The site on the RNA-binding protein KhpA, from the Terrabacteria group, posed a problem of mixed chemistry. A glycine-rich loop offered exposed backbone with basic side chains nearby, while the adjoining strand edge combined hydrophobic and acidic residues. A nanobody had to suit both surfaces at once. Every structure here, and every gain, loss or tie, was computed rather than measured.

Target sequence: MKELIEYLVKELVSQPEAVTVTHEKSHQGDVYEIHVAPPDAGKVIGRGGKVANSLRTLVKAAVSKTHGRASVEIVTD

Starting nanobody: EVQLLESGGGLVQPGGSLRLSCAASGRTLRIYEMGWFRQAPGKGREFVATIYWSDGSTYYGDSVKGRFTISRDNSKNTAYLQMNSLRAEDTAVYYCAAIIIARLPGGRKKYTEYWGQGTQVTVSS

The predicted pose of the binder on its target:
């Protein structure tokens, strides 16, 4: 899951070398943190965007596999 | 922690209307964006609508454009989806999603996406 998210995000951004994805467990479920360069934040979050919708679809699929919650957190500098 | 409280679903006849609500609760909320996705039986998730909190800009999926209207009430941290001219193909579980901004040390920002539990909408005669 982490590697798939990382691959998809790198395809969307202008600075793929700045992309990192970490995975942490919390009491609310699995959390995937996505770090991107500041100019790329809008591309991952999206505006009316099919890009953000793709990530949200991926997160929802992960939730159904784990019977818990999963969230994607996007962190910019 | 942030919770999304969804309401407004149900059974409606074709051509009818429903209004969904999604209220974000939590301490020190700063909303970036709220919106809806839907998933019909046997299908993938489809984007429905979103509204940006800073300027109120709205965006719609092609299948709902002209029939659905998303709006917000900033004082209640609530988004609304007005669904008009409903069709059988609109039958789905509707999921509210919100992107919340948190402050980090050094002036950085963290954007976190939260999901509601989903609300069934059924359009049937």
């Amino acid at each position: 899951m982490k590697e798939l998210i990382e691959y998809l995000v790198k395809e969307l951004v202008s600075q793929p070398e700045a992309v990192t994805v970490t995975h942490e467990k919390s009491h609310q479920g699995d959390v995937y943190e996505i770090h991107v360069a500041p100019p790329d934040a809008g591309k991952v979050i999206g505006r009316g965007g099919k890009v953000a919708n793709s990530l949200r679809t991926l997160v929802k699929a992960a939730v159904s596999k784990t019977h818990g919650r999963a969230s994607v957190e996007i962190v910019t500098d | 922690e942030v919770q999304l409280l969804e309401s407004g679903g149900g059974l409606v006849q074709p051509g009818g209307s429903l209004r969904l609500s999604c209220a974000a609760s939590g301490r020190t909320l700063r909303i970036y964006e709220m919106g809806w996705f839907r998933q019909a039986p046997g299908k993938g998730r489809e984007f429905v609508a979103t509204i940006y909190w800073s300027d109120g800009s709205t965006y719609y999926g092609d299948s709902v454009k002209g029939r659905f209207t998303i709006s917000r009430d900033n004082s209640k941290n609530t988004a609304y989806l007005q669904m008009n001219s409903l069709r059988a193909e609109d039958t789905a579980v509707y999921y509210c999603a919100a992107i919340i901004i948190a402050r980090l040390p050094g002036g950085r920002k963290k954007y976190t996406e939260y999901w509601g539990q989903g609300t069934q909408v059924t359009v049937s005669s």

Residues are numbered sequentially along each chain, not by an antibody scheme. In the starting model, the binder's CDR3 paired with the strand at target I74 and T76, and its CDR2 met the loop at target G46, R47 and G48. Binder E33 and E113 formed salt bridges with target R56. All changes below were in the binder.

## Mutant 1

Changing Y52→E and Y59→S in CDR2 gave a predicted loss against the starting design. Y52 had hydrogen-bonded to the backbone of target G46, R47 and G48, and Y59 had rested on G48. Without these rings the binder could not be placed reliably, though neither change was tested alone.

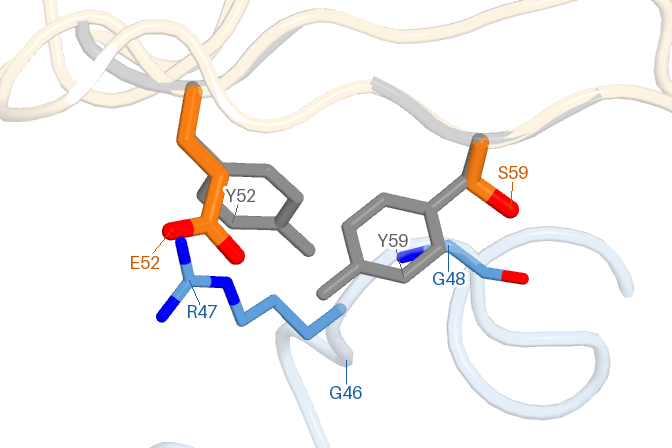
Y52→E and Y59→S overlaid on the earlier pose near target G46, R47 and G48, with old side chains gray, new ones orange and target residues blue. Throughout, dashed lines are the polar contacts of just the one model drawn; the discussion ignores those that don't recur across predictions.

## Mutant 2

K110→N, in CDR3, underperformed in silico. The lysine had lain against target E73 and V75 and formed a salt bridge with E73. Asparagine is shorter and neutral, which may explain why no dependable binding mode emerged.

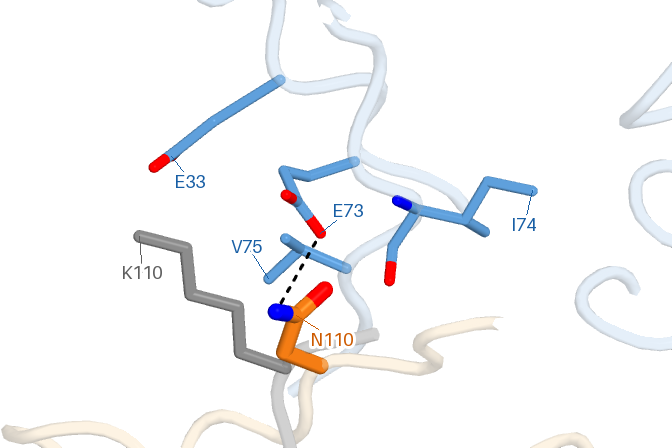
K110→N beside target E33, E73, I74 and V75.

## Mutant 3

Y52→W was expected to hurt. Tryptophan kept an aromatic ring but dropped the hydroxyl available to the target's loop backbone, and the pose became uncertain. Together with the glutamate result, this suggested that tyrosine's particular shape and hydrogen bonding mattered.

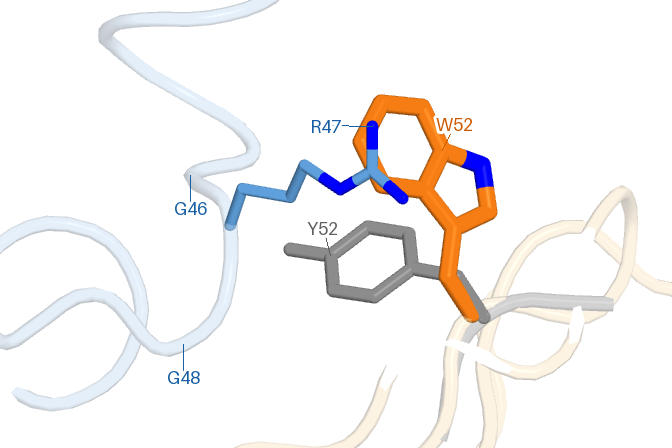
Y52→W overlaid on the earlier pose near target G46, R47 and G48.

## Mutant 4

E33→Q in CDR1 and E113→Q in CDR3 brought a large predicted gain. Both glutamates gave up their salt bridges with target R56, and the pose shifted. Q33 now hydrogen-bonded to the backbone of target G46 and G48, and Q113 to that of G48. Unlike a carboxylate, an amide can donate to backbone carbonyls, which plausibly suited this exposed loop.

Binder F37 moved from target R56 to G48, F47 met target K50, and T50 met target R47, while Y52 lost its bonds to G46 and R47. The pair, whose separate effects were unknown, was carried forward as the best design so far.

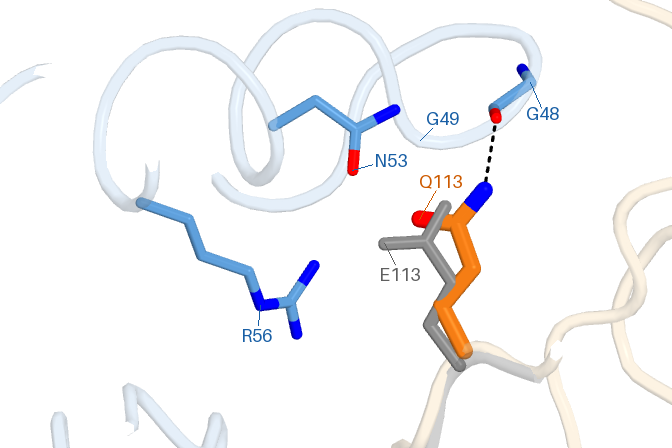
E113→Q with the old binder overlaid on the new pose, near target G48, G49, N53 and R56.

## Mutant 5

A large predicted loss followed Q33→T and K109→A, in CDR1 and CDR3. No reliable pose remained. Threonine may have been too short to reach the target's loop as Q33 had. K109 had bonded to target T76 through its backbone, which alanine retains, so its part was unclear.

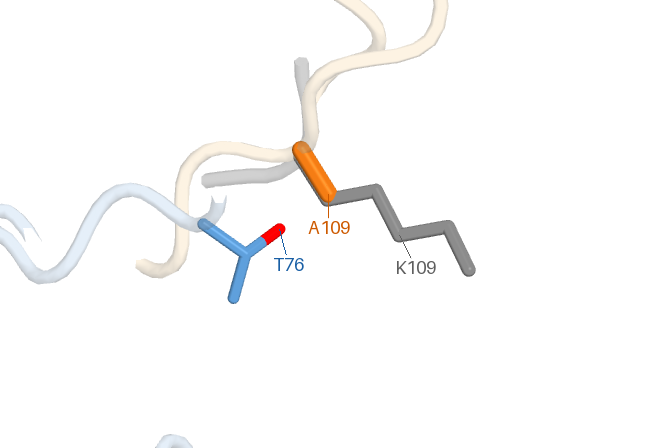
K109→A beside target T76.

## Mutant 6

R30→E in CDR1 with T112→S in CDR3 was predicted to be about neutral and was not kept. Position 30 had no lasting target contact in either form. S112 hydrogen-bonded to target E73, which threonine had only grazed. Binder Q113 also gained a bond to target R56, while L104 lost contact with target V75.

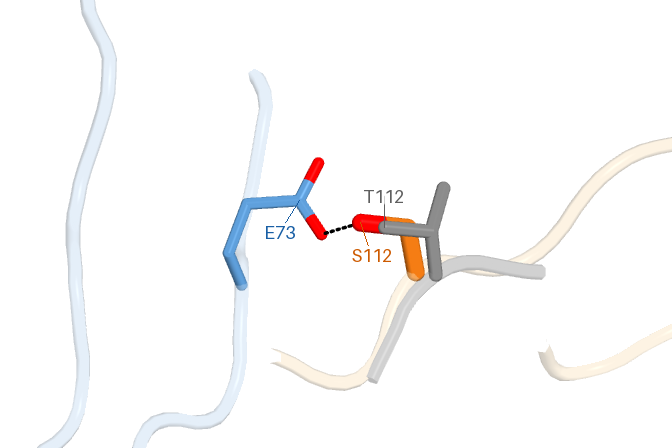
T112→S beside target E73.

## Mutant 7

Y52→R in CDR2 and R108→I in CDR3 underperformed badly in silico. By now Y52 only brushed target G46 and R47, and R108 lay against target V75. The mutant had no dependable pose. An arginine near R47 might have been repelled, though every replacement at 52 had fared poorly, and the branched isoleucine could also have contributed.

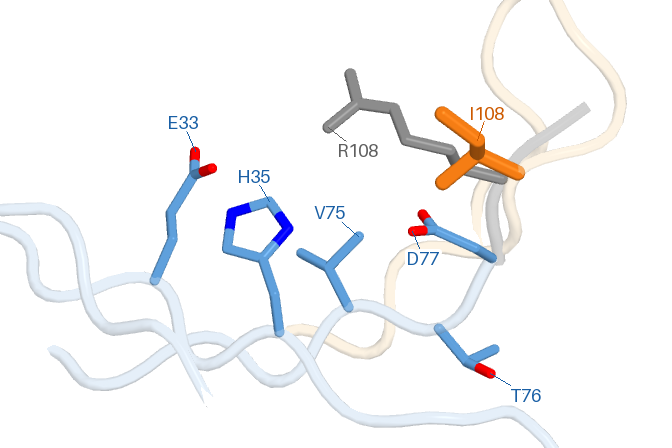
R108→I beside target E33, H35, V75, T76 and D77.

## Mutant 8

The CDR2 changes T50→Q and Y59→N were expected to hurt considerably. Both positions stayed against target R47, and Q50 added a bond to the backbone of target G48. Binder I99 and W115 gained contacts with target I45 and N53, respectively. However, binder Q33 lost its bonds to G46 and G48, suggesting that the new amide at 50 may have displaced a better one.

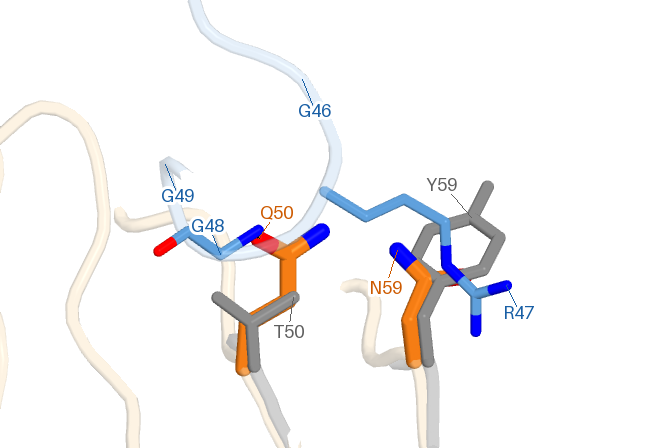
T50→Q and Y59→N beside target G46, R47, G48 and G49.

## Mutant 9

Y59→Q in CDR2 with K109→V in CDR3 produced a large predicted loss. Y59 had leaned on target R47, and K109 had paired with the backbone of target T76; the mutant could not be placed with confidence. Every replacement at either position had lost, but always alongside another change, so the cause stayed unresolved.

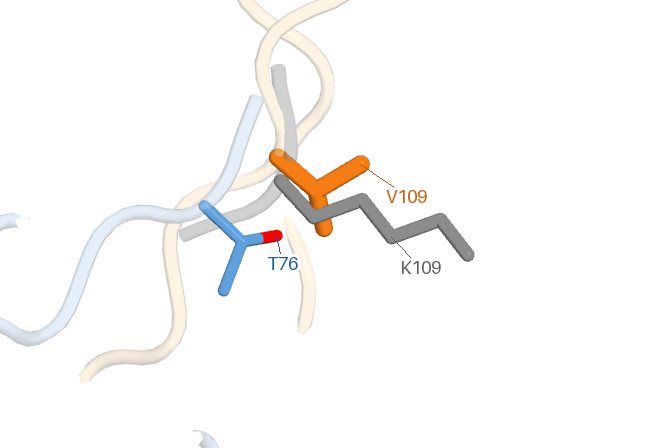
K109→V beside target T76.

## Mutant 10

Q113→L, in CDR3, fell far short of the best design so far in silico. Leucine is similar in size to glutamine but cannot make its side-chain bond to the backbone of target G48. The pose became unreliable, consistent with a need for a neutral polar group here.

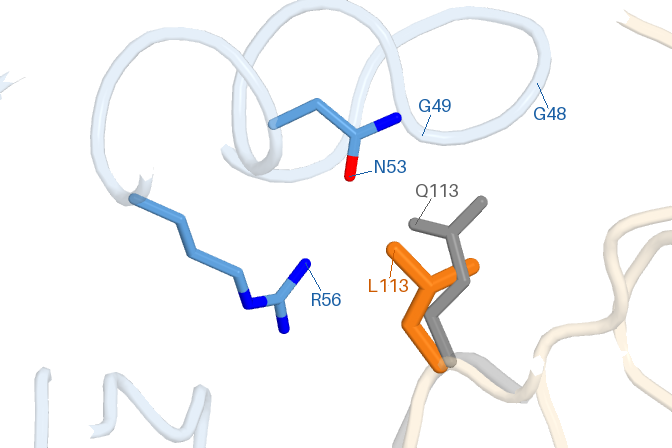
Q113→L overlaid on the earlier pose near target G48, G49, N53 and R56.

## Mutant 11

The CDR1 change Y32→K was expected to hurt badly. The tyrosine ring had covered target I45, and with lysine no convincing pose was found. A flexible, charged side chain was probably a poor partner for that hydrophobic surface.

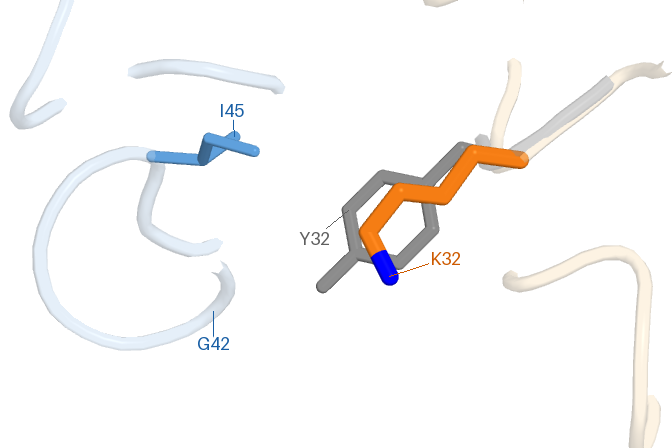
Y32→K overlaid on the earlier pose near target G42 and I45.

## Mutant 12

G107→D and Y111→W, both in CDR3, gave a large predicted loss. W111 kept tyrosine's contacts with target A41 and I45 and its backbone bond to I74, while adding packing against I74 and T76 and a hydrogen bond to T76. Binder I99 also reached I45. These richer contacts did not explain the result. D107 only skimmed target T76 and D77, but losing glycine's flexibility or adding an acid near D77 might have been costly.

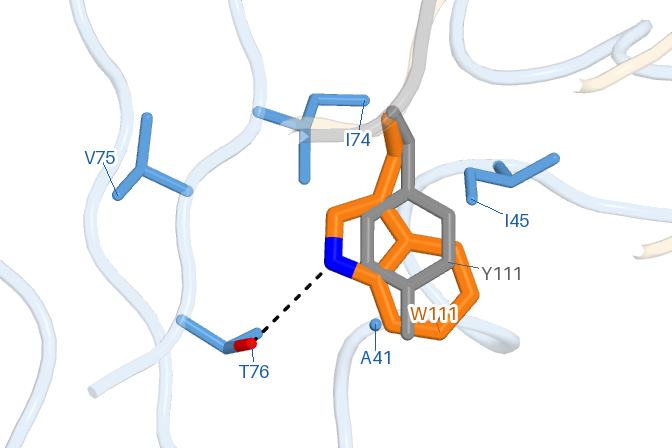
Y111→W beside target A41, I45, I74, V75 and T76.

## Mutant 13

With I99→T and L104→I in CDR3, the mutant outperformed the best design so far in silico. I99 had only skirted target I45, G48 and G49, whereas T99 settled against I45. I104 kept leucine's contact with target V75. Binder Q33 gained packing against target G48 and W115 against target N53, while F47 left target K50. The smaller threonine may have allowed closer seating, but neither change was isolated. Both were carried forward.

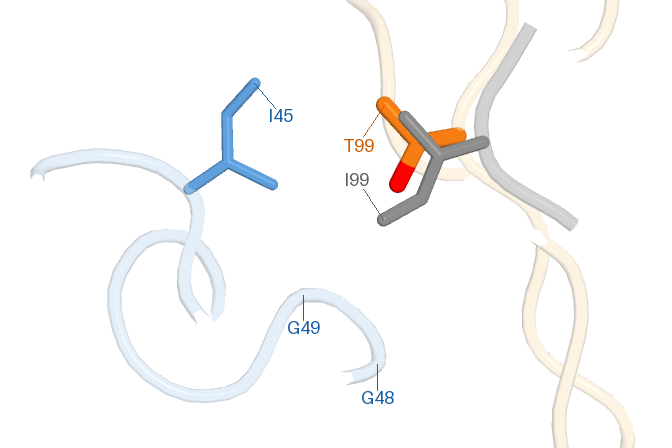
I99→T beside target I45, G48 and G49.

## Mutant 14

Q33→S alone caused a large predicted loss. This CDR1 glutamine had bonded to target G46 and G48 and lain against G48. Serine, like threonine earlier, left the pose uncertain, probably because a short hydroxyl side chain could not span the gap.

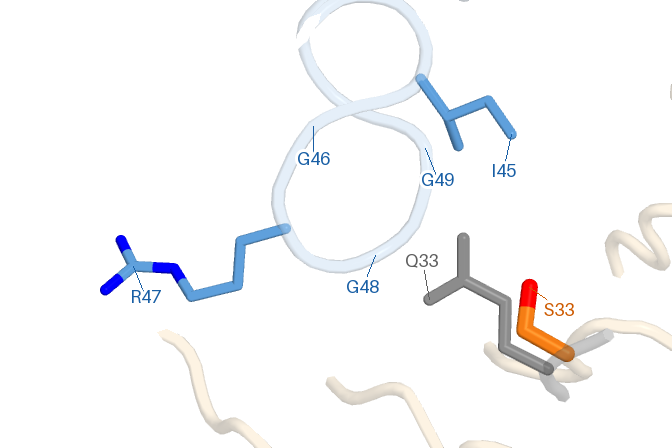
Q33→S beside target I45, G46, R47, G48 and G49.

## Mutant 15

Y111→H, in CDR3, underperformed by a wide margin in silico. Histidine kept the contacts with target I45 and I74 and added a bond to the I74 backbone, and binder T112 came against target E73. Contact with target A41 disappeared, however. The smaller, more polar ring may have fitted this hydrophobic patch less well than tyrosine.

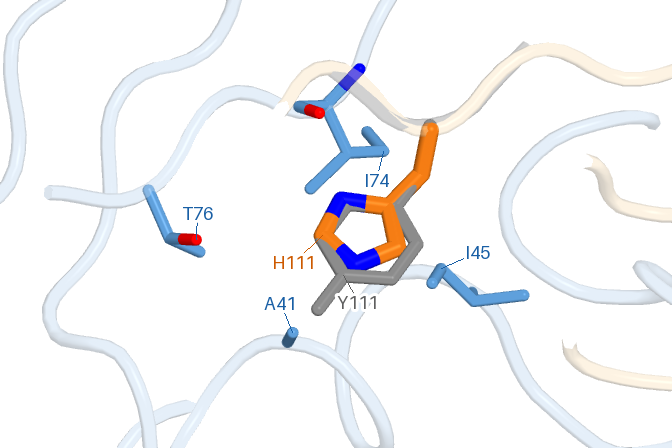
Y111→H beside target A41, I45, I74 and T76.

## Mutant 16

Q33→R, in CDR1, was expected to do substantial harm. Arginine had ample reach and could donate hydrogen bonds, yet no reliable pose replaced glutamine's hold on target G46 and G48. Taken with glutamate, threonine and serine, it suggested that this spot favored both glutamine's length and its neutrality.

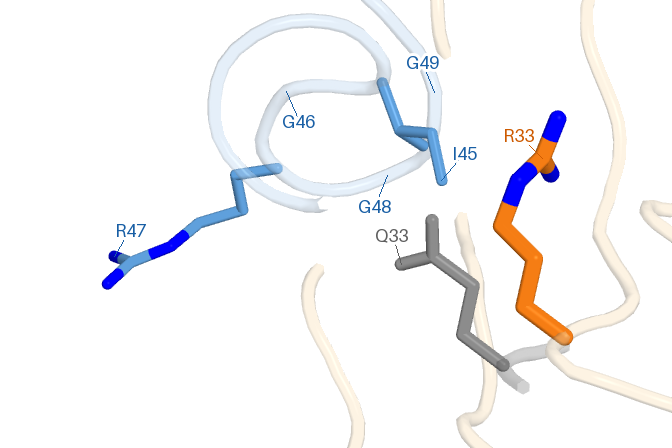
Q33→R beside target I45, G46, R47, G48 and G49.

## Mutant 17

A predicted loss came with the CDR3 changes G107→V and T112→N. Valine remained marginal to target D77, and asparagine lost threonine's faint contact with target E73. Those small differences explained little, although both mutants lacking G107 had now lost, perhaps because glycine helped the loop turn.

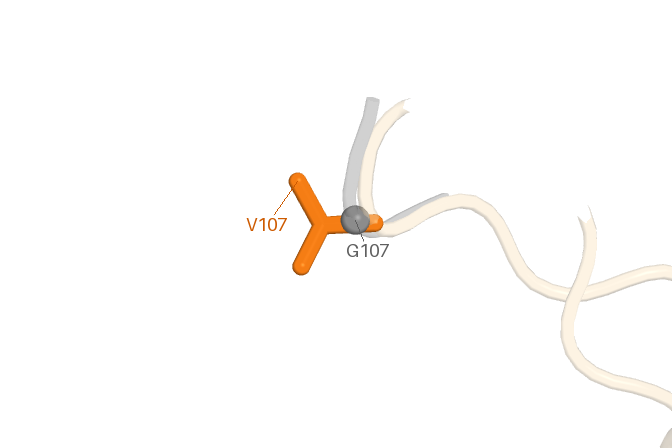
G107→V, with no target residue close enough to be drawn.

## Mutant 18

Y32→E in CDR1 and K110→G in CDR3 were expected to hurt severely. They removed the ring against target I45 and the lysine that met target E73 and V75, leaving no trustworthy pose. Each position had already resisted a single change, so both may have contributed.

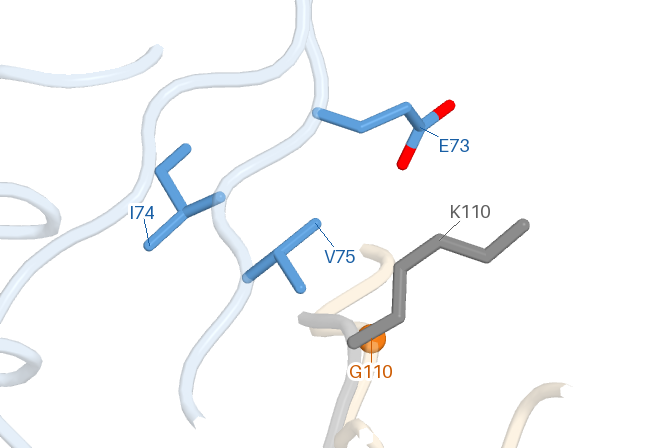
K110→G beside target E73, I74 and V75.

## Mutant 19

T112→S alone, in CDR3, gave a predicted gain and was kept. Serine again turned a glancing contact with target E73 into a hydrogen bond, perhaps because its hydroxyl could orient more freely without the methyl group. The earlier tie had included R30→E and preceded the changes at 99 and 104, so either difference could have masked the benefit.

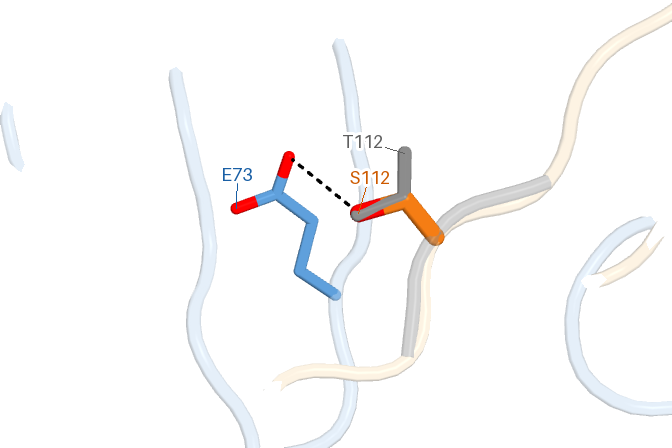
T112→S beside target E73.

## What the target favors

The best design overall was mutant 19, combining E33→Q, I99→T, L104→I, T112→S and E113→Q. It far outperformed the start in silico, and its interface was modelled with confidence.

Final nanobody: EVQLLESGGGLVQPGGSLRLSCAASGRTLRIYQMGWFRQAPGKGREFVATIYWSDGSTYYGDSVKGRFTISRDNSKNTAYLQMNSLRAEDTAVYYCAATIIARIPGGRKKYSQYWGQGTQVTVSS

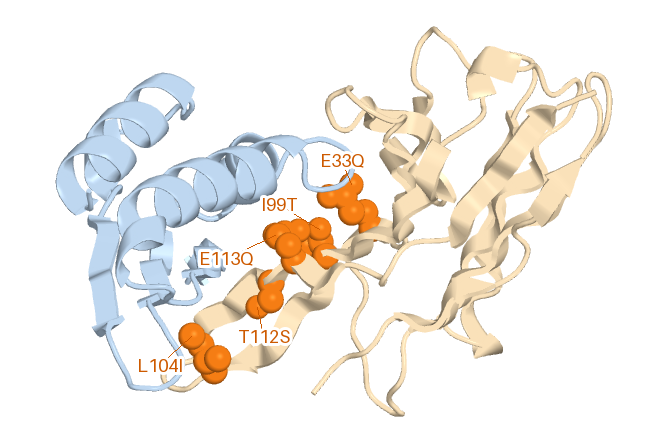
The final complex, with the target pale blue, the binder pale orange and side chains that differ from the start as orange spheres.

At the target's glycine-rich loop, the predictions favored neutral amides over the original salt bridges to R56. Binder Q33 bonded to the G46 and G48 backbone, and shorter or charged residues did worse. Glutamine was also preferred at binder 113, although in the final model it rested against target A52 instead of bonding to G48.

Around target I45, they favored tyrosines at binder 32 and 111, with T99 alongside. At the strand edge, they favored backbone pairing from binder 109 and 111 to target T76 and I74, a long, basic K110 across target E73 and V75, and a small hydroxyl at 112 for E73. Binder I104 and R108 also covered V75.

The predictions argued against charge at binder 32, leucine at 113, histidine at 111 and replacing Y52. Evidence for keeping T50, Y59, G107, R108 and K109 was weaker, coming only from paired changes. Added contacts did not reliably bring a predicted gain, particularly when existing ones to the loop backbone or hydrophobic patch were given up.